The target is a RidA family protein from Actinomycetes.

Target sequence: MAEYIVSEDLPKPGGPYSHVALAGNMVWTAGFGPADPETGAVPDGIEAQTDATIDNVERALRAAGLELSDVVKVTAHLQHLHEHFAAYNRVYEKRFTGSRPVRTTVGSDLMNILVEIDVVAVKPG

Starting nanobody binder, numbered sequentially along the chain: QVKLEESGGGLVQAGGSLRLSCAASGRTDITNVMGWFRQTPGKERELVAAIKVGRGRTHYADSVKGRFTISRDNAKSTVYLQMNSLKPEDTAVYYCAANIDWYPYEYWGPGTQVTVSS

This is the structural model for those sequences.
Amino acid sequence: MAEYIVSEDLPKPGGPYSHVALAGNMVWTAGFGPADPETGAVPDGIEAQTDATIDNVERALRAAGLELSDVVKVTAHLQHLHEHFAAYNRVYEKRFTGSRPVRTTVGSDLMNILVEIDVVAVKPG
Amino acid sequence: QVKLEESGGGLVQAGGSLRLSCAASGRTDITNVMGWFRQTPGKERELVAAIKVGRGRTHYADSVKGRFTISRDNAKSTVYLQMNSLKPEDTAVYYCAANIDWYPYEYWGPGTQVTVSS
């Protein structure tokens, strides 16, 4: 049976969704962008926003007792795919340092942010 | 959509106090953080204080810490900024603002002038 989490450590959901879903040993996060969950601040530029977005993904994983090393799949959306891919990827490389999860990175129309990321993770056996 | 209206600005002597109010209406149920920003001519708006809707955790700029207090009346969807020990450098237009999810602050009040005289 699926379980759903809304964490107080993340931005309050602005719509009808949960931050995390759990079923068996599988964990899915919602998509997250770069706003600081306590101040609402969004940093300038793709590198800072990628780092802040991964921080929010990490907060979602921690709500389920997991960490970035448990991630098996990453989906990333970039507002300016061609311009920003290299810089996004440089930050990504620094944050996903162990296992290399499968990944999709695409261009998307985002609401006044440069990057949005969701992940799938597996609980350690 | 969220609508924000500030009140309580005015002229005050240095060392004095003012209390700003921000009434929120509309989709206040989906608001993540409400904040007070200030802006002086020729400068960018700066975040002065922020309060997370719900549990009410707060954040302050270093320049106002210990002098300003942000609070929220959940029943009225109203945010307050109590400004004590005011200094001439606190003179600015003060804006109430709100964000949703992980998006930038996109909802702004029209601003209220605070002037601190020597």

Every structure and binding outcome described here is computed rather than measured.

## Design 1

How does predicted affinity respond to His59→Leu in the starting binder, the first reference?

Result: Predicted affinity falls. Leucine rests against target Thr39 as histidine does, but binder Asn32 and Lys52 lose hydrogen bonds to the backbone of target Lys12 and Leu10. New bonds elsewhere apparently do not compensate.

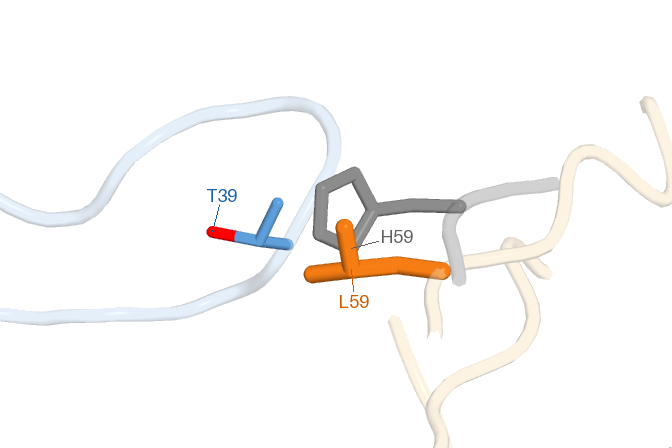
His59→Leu beside target Thr39, with the old side chain gray, the new one orange and target residues blue. These views use one predicted model apiece and draw its polar contacts as dashes; the text counts only contacts that most of the models share.

## Design 2

Is Asp29→Ile + Arg57→Val predicted to make the binder stick better?

Result: No, predicted binding is much worse. In the reference, the Asp29 backbone hydrogen-bonds to target Lys12, and Arg57 forms a salt bridge with target Glu38. The variant cannot be placed reliably, and neither change can be blamed alone.

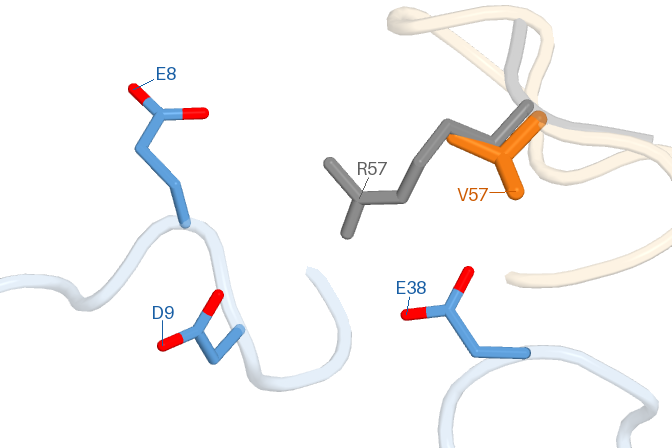
Arg57→Val with target Glu8, Asp9 and Glu38.

## Design 3

Which word fits predicted binding with Asn32→Phe: stronger or weaker?

Result: Weaker, by a wide predicted margin. Asn32 lies against target Pro11 and Lys12 and hydrogen-bonds to the latter's backbone. A bulky phenyl ring cannot supply that bond, which may explain why no dependable pose emerges.

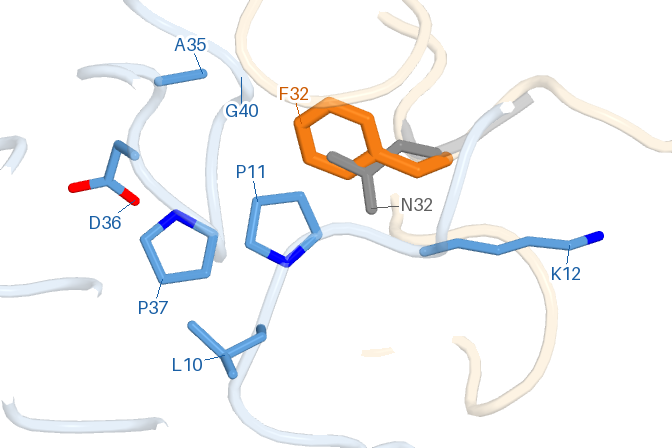
Asn32→Phe with target Pro11, Lys12 and Pro37.

## Design 4

What is the predicted binding outcome of Val33→Ile + Trp102→Lys?

Result: No meaningful shift, so the reference stays. Trp102 fills a site lined by target Tyr17, Gly31, Phe32, Gly33, Ala35 and Glu116. Lysine covers less of it but adds a salt bridge to target Glu116 and a hydrogen bond to the Gly31 backbone. Ile33 keeps target Thr39 and trades Gly40 for Glu38. The changes could be neutral or cancel out.

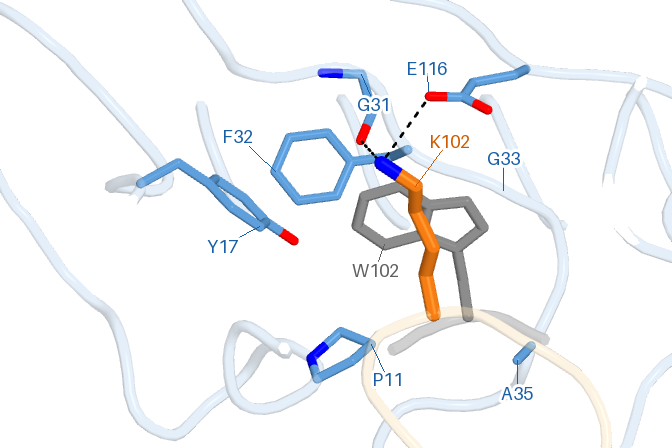
Trp102→Lys among target Tyr17, Gly31, Phe32 and Glu116.

## Design 5

Suppose the binder carries Tyr105→Ser + Glu106→Asn. Would that be an upgrade?

Result: No, a large predicted downgrade. Tyr105 lies on target Thr39 and Gly40 and bonds to the Thr39 backbone, while Glu106 hydrogen-bonds to target Asn112. The shorter replacements may not reach, though the variant's pose is too uncertain to tell.

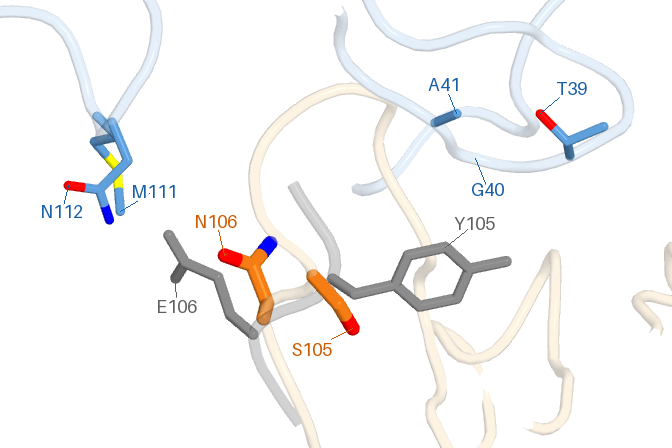
Tyr105→Ser + Glu106→Asn laid onto the reference pose, near target Thr39, Gly40 and Asn112.

## Design 6

What happens to predicted affinity with Lys52→Asn + Tyr105→Glu?

Result: Predicted affinity falls sharply. The pair removes both the lysine that bonds to the backbone of target Leu10 and Pro37 and the ring covering target Thr39 and Gly40. No trustworthy pose remains, and either loss could be responsible.

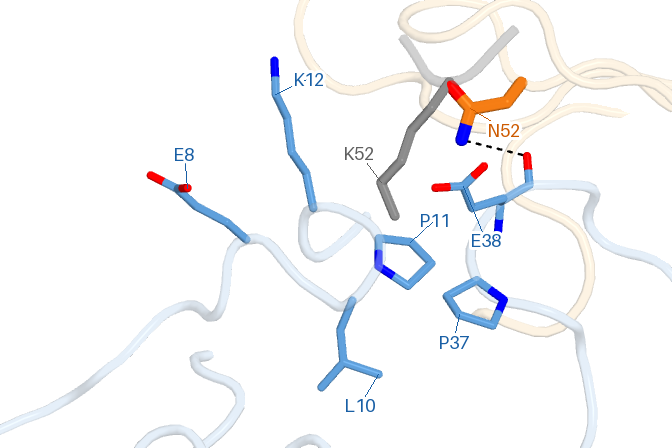
Lys52→Asn with target Leu10, Pro37 and Glu38.

## Design 7

Does Asn32→His + Glu106→Gly improve the binder's predicted hold?

Result: No, predicted binding is far worse. The side chains that hydrogen-bond to the target's Lys12 backbone and Asn112 are both replaced. With no reliable placement for the variant, their separate roles stay unclear.

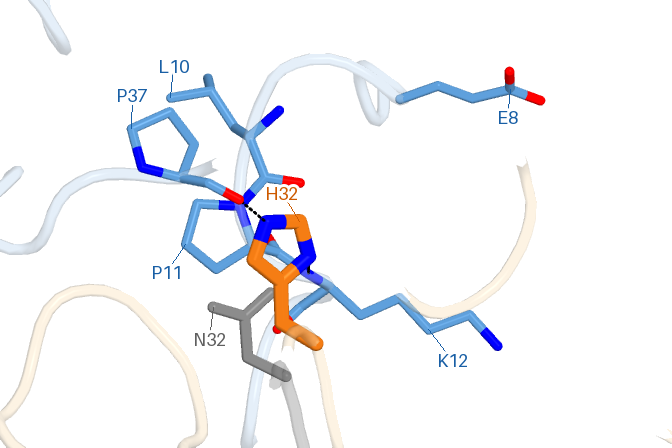
Asn32→His with target Pro11, Lys12 and Pro37.

## Design 8

Is modelled binding stronger or weaker with His59→Leu + Tyr103→His?

Result: Weaker in the prediction. Leu59 still touches target Thr39, and His103 keeps tyrosine's contacts with target Met111 and Ile113. The hydrogen bonds lost in Design 1 disappear again, so Leu59 may be enough to explain the decline.

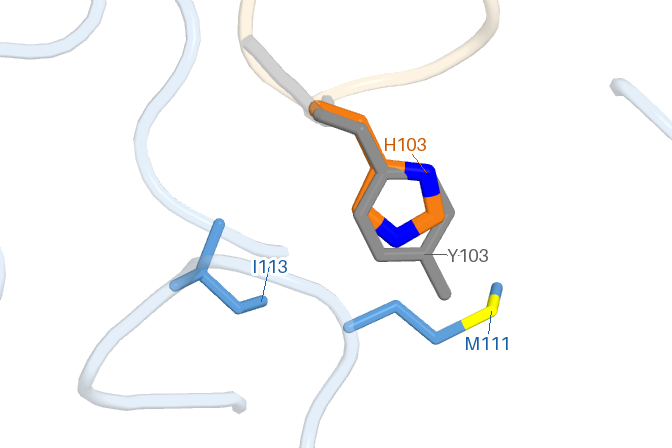
Tyr103→His beside target Met111 and Ile113.

## Design 9

What does Pro104→Arg do to predicted binding?

Result: A large reduction. Proline sits against target Val42, Asn112 and Ile113. Arginine gains a bond to the target's Asn112 backbone but leaves Ile113, and binder Tyr105 stops packing against target Thr39. A long, charged side chain may fit this spot poorly.

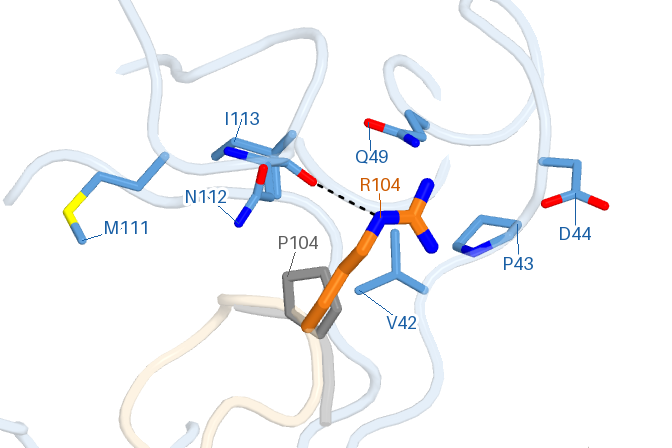
Pro104→Arg with target Val42, Asn112 and Ile113.

## Design 10

Would swapping in Trp102→Lys + Pro104→Gly be an upgrade?

Result: Yes, a predicted upgrade, and this design becomes the reference. In place of tryptophan's broad packing, Lys102 pairs with target Glu116, bonds to the Gly31 backbone and lies along Phe32, Gly33 and Ile113. Gly104 only grazes the target, and binder Tyr103 loses target Ile113. Glycine's flexibility may help the lysine settle, but its contribution is not isolated.

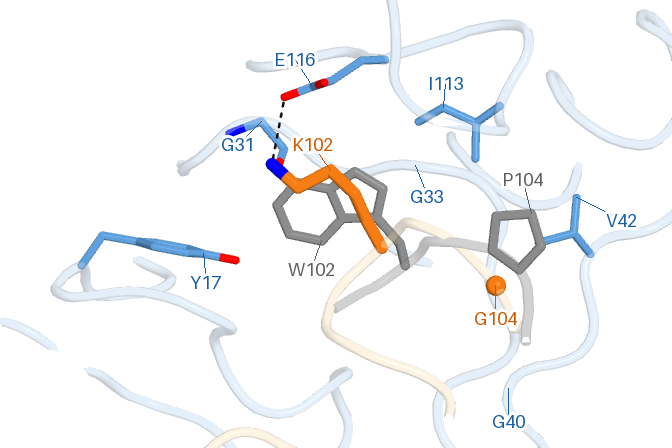
Trp102→Lys + Pro104→Gly with target Gly31, Val42, Ile113 and Glu116.

## Design 11

How does predicted affinity move with Val33→Ile alone?

Result: Predicted affinity falls. The larger side chain again trades target Gly40 for Glu38, while binder Asn32 and Lys52 lose bonds to the backbone of target Pro37 and Leu10. The extra bulk seems to disturb its neighbors, and may have masked a benefit from lysine in Design 4.

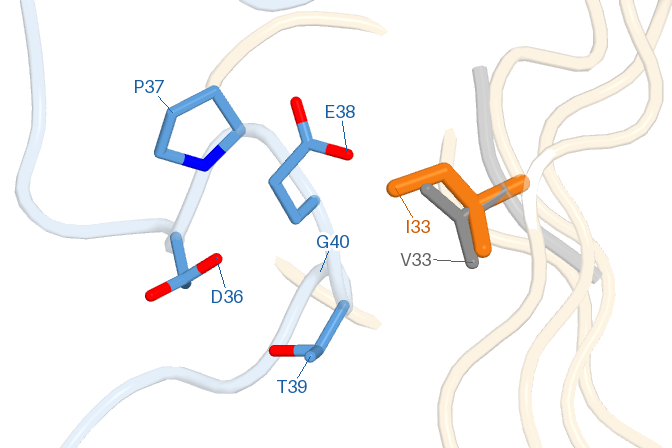
Val33→Ile with target Glu38, Thr39 and Gly40.

## Design 12

Is the binder expected to stick better with Glu106→Leu?

Result: Yes, predicted binding improves, and Leu106 joins Lys102 and Gly104 in the reference. Glu106 merely touches target Asn112 in the outgoing reference, without its original hydrogen bond. Leucine keeps that contact and reaches target Met111, whose nonpolar side chain probably suits it better than it suits a carboxylate.

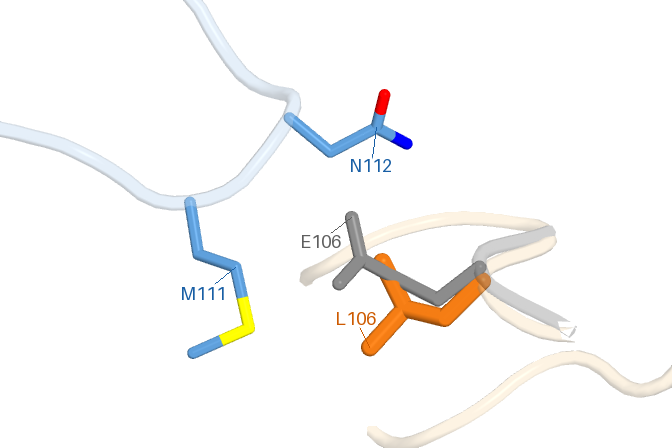
Glu106→Leu beside target Met111 and Asn112.

## Design 13

Stronger or weaker: which describes predicted binding with Val33→Phe?

Result: Much weaker, as modelled. Valine touches only target Thr39, whereas phenylalanine spreads from Pro37 to Gly40. However, binder Asn32 loses its bonds to the target backbone, and binder Lys52 loses its bond to target Pro37. The added packing seems to cost more than it gains.

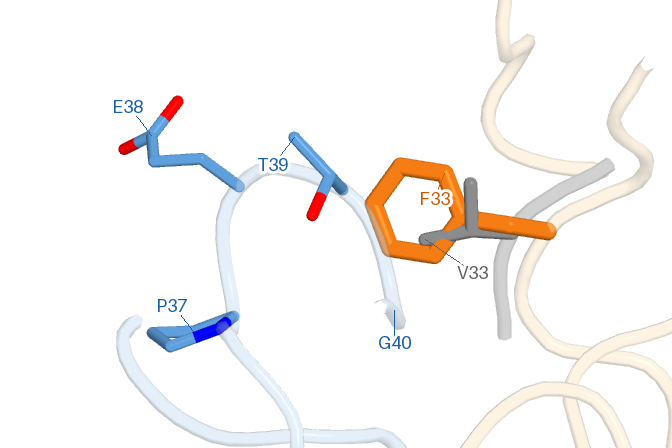
Val33→Phe with target Pro37, Glu38, Thr39 and Gly40.

## Design 14

What binding outcome is predicted for Val33→Leu + Arg55→Glu?

Result: A steep reduction. The salt bridge from Arg55 to target Glu8 gives way to neighboring negative charges. Leu33 reaches target Glu38, while binder Asn32 and Lys52 lose their bonds to target Pro37. Repulsion and crowding may both contribute.

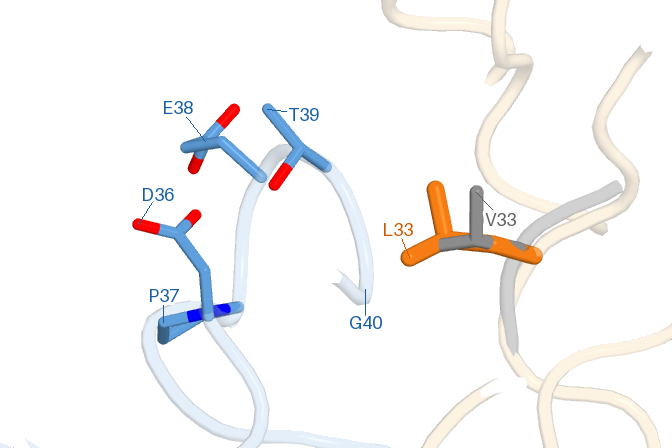
Val33→Leu with target Pro37, Glu38 and Thr39.

## Design 15

Suppose Asp29→Ile + Arg57→Lys goes in. Is that an upgrade?

Result: No, a severe predicted downgrade. The Asp29 backbone bond to target Lys12 and the Arg57 salt bridge to target Glu38 vanish, and neither replacement finds a lasting partner. The binder shifts position even though lysine preserves the positive charge. Either change could be the cause.

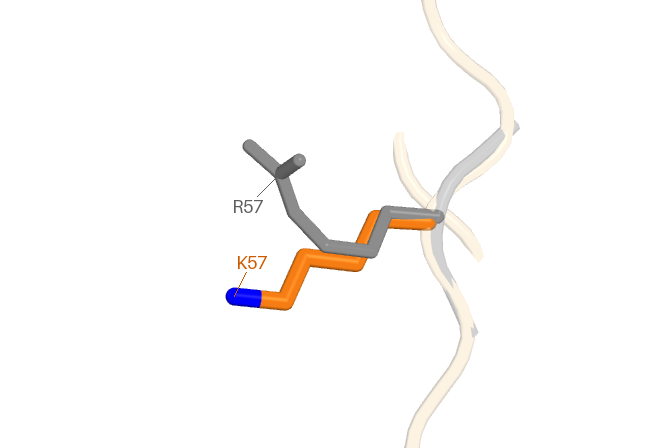
Arg57→Lys with the reference binder laid onto the new pose and no target residue close enough to draw.

## Design 16

How does Asn32→His + Lys52→Phe affect predicted affinity?

Result: Predicted affinity drops steeply. Between them, Asn32 and Lys52 bond to the backbone of target Leu10, Lys12 and Pro37, and the lysine also pairs with target Glu38. Rings probably cannot reproduce this network, although the variant has no credible pose to inspect.

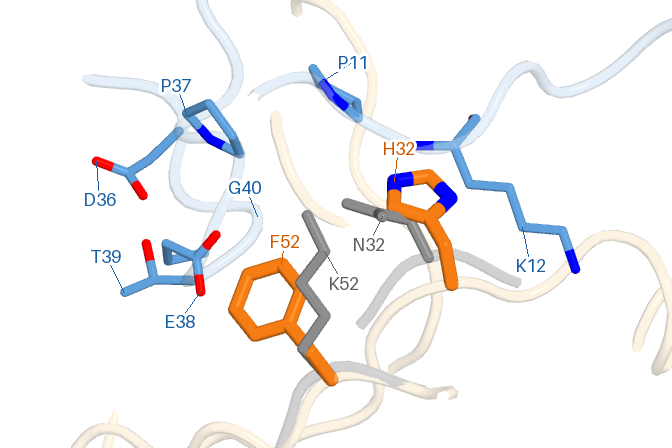
Asn32→His + Lys52→Phe laid onto the reference pose, near target Lys12, Pro37 and Glu38.

## Design 17

Does Lys102→Gln tighten predicted binding?

Result: No, predicted binding worsens. Glutamine keeps the bond to the target's Gly31 backbone and adds others to target Tyr17 and Ala35, but loses the salt bridge with target Glu116 and the contact with Ile113. This suggests that charge is worth more here than extra neutral hydrogen bonds.

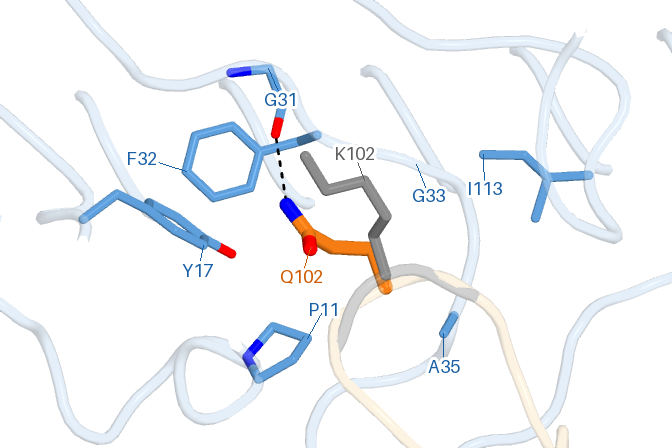
Lys102→Gln among target Tyr17, Gly31 and Ala35.

## Design 18

Is computed binding stronger or weaker with Lys102→Leu + Tyr105→Ile?

Result: Far weaker in the prediction. Leu102 touches target Gly33 and Glu116 without lysine's salt bridge or hydrogen bond. Ile105 keeps target Gly40 but loses tyrosine's packing and bond with target Thr39. Both losses plausibly matter.

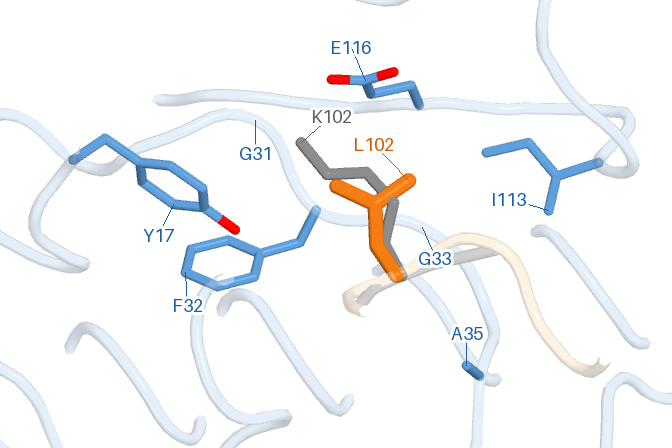
Lys102→Leu among target Gly31, Gly33 and Glu116.

## What this target wants

The best overall is Design 12, carrying Trp102→Lys + Pro104→Gly + Glu106→Leu, with predicted binding far better than the starting binder's.

Final sequence: QVKLEESGGGLVQAGGSLRLSCAASGRTDITNVMGWFRQTPGKERELVAAIKVGRGRTHYADSVKGRFTISRDNAKSTVYLQMNSLKPEDTAVYYCAANIDKYGYLYWGPGTQVTVSS

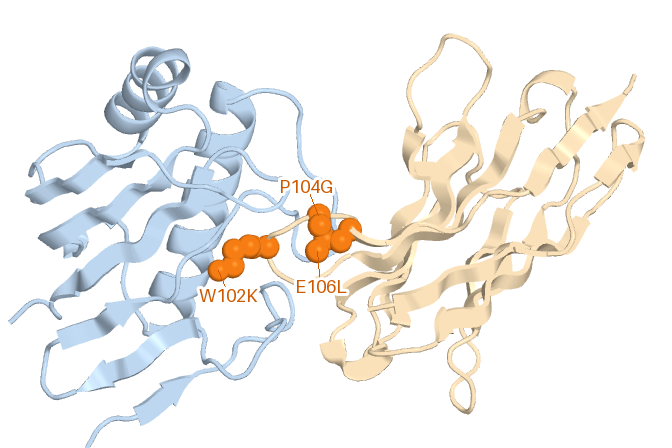
The final complex, with the target pale blue, the binder pale orange and Trp102→Lys + Pro104→Gly + Glu106→Leu as orange spheres.

In the binder's CDR3 loop, the predictions favor lysine at 102 to pair with target Glu116, accompanied by glycine at 104, and nonpolar leucine at 106 against target Met111. They also favor small Val33 beside target Thr39, polar Asn32 bonding to the target backbone, and histidine over leucine at 59.

Binder Tyr105 on target Thr39 and Gly40 appears worth keeping, as do binder Lys52, Arg55 and Arg57 facing the acidic target Glu8 and Glu38, though these positions are only ever changed alongside another.

The predictions disfavor extra bulk at binder position 33, rings at 32, arginine at 104 and trading Lys102 for glutamine, and probably also a negative charge near target Glu8. Added packing appears to be a poor exchange for hydrogen bonds to the target's loop backbones.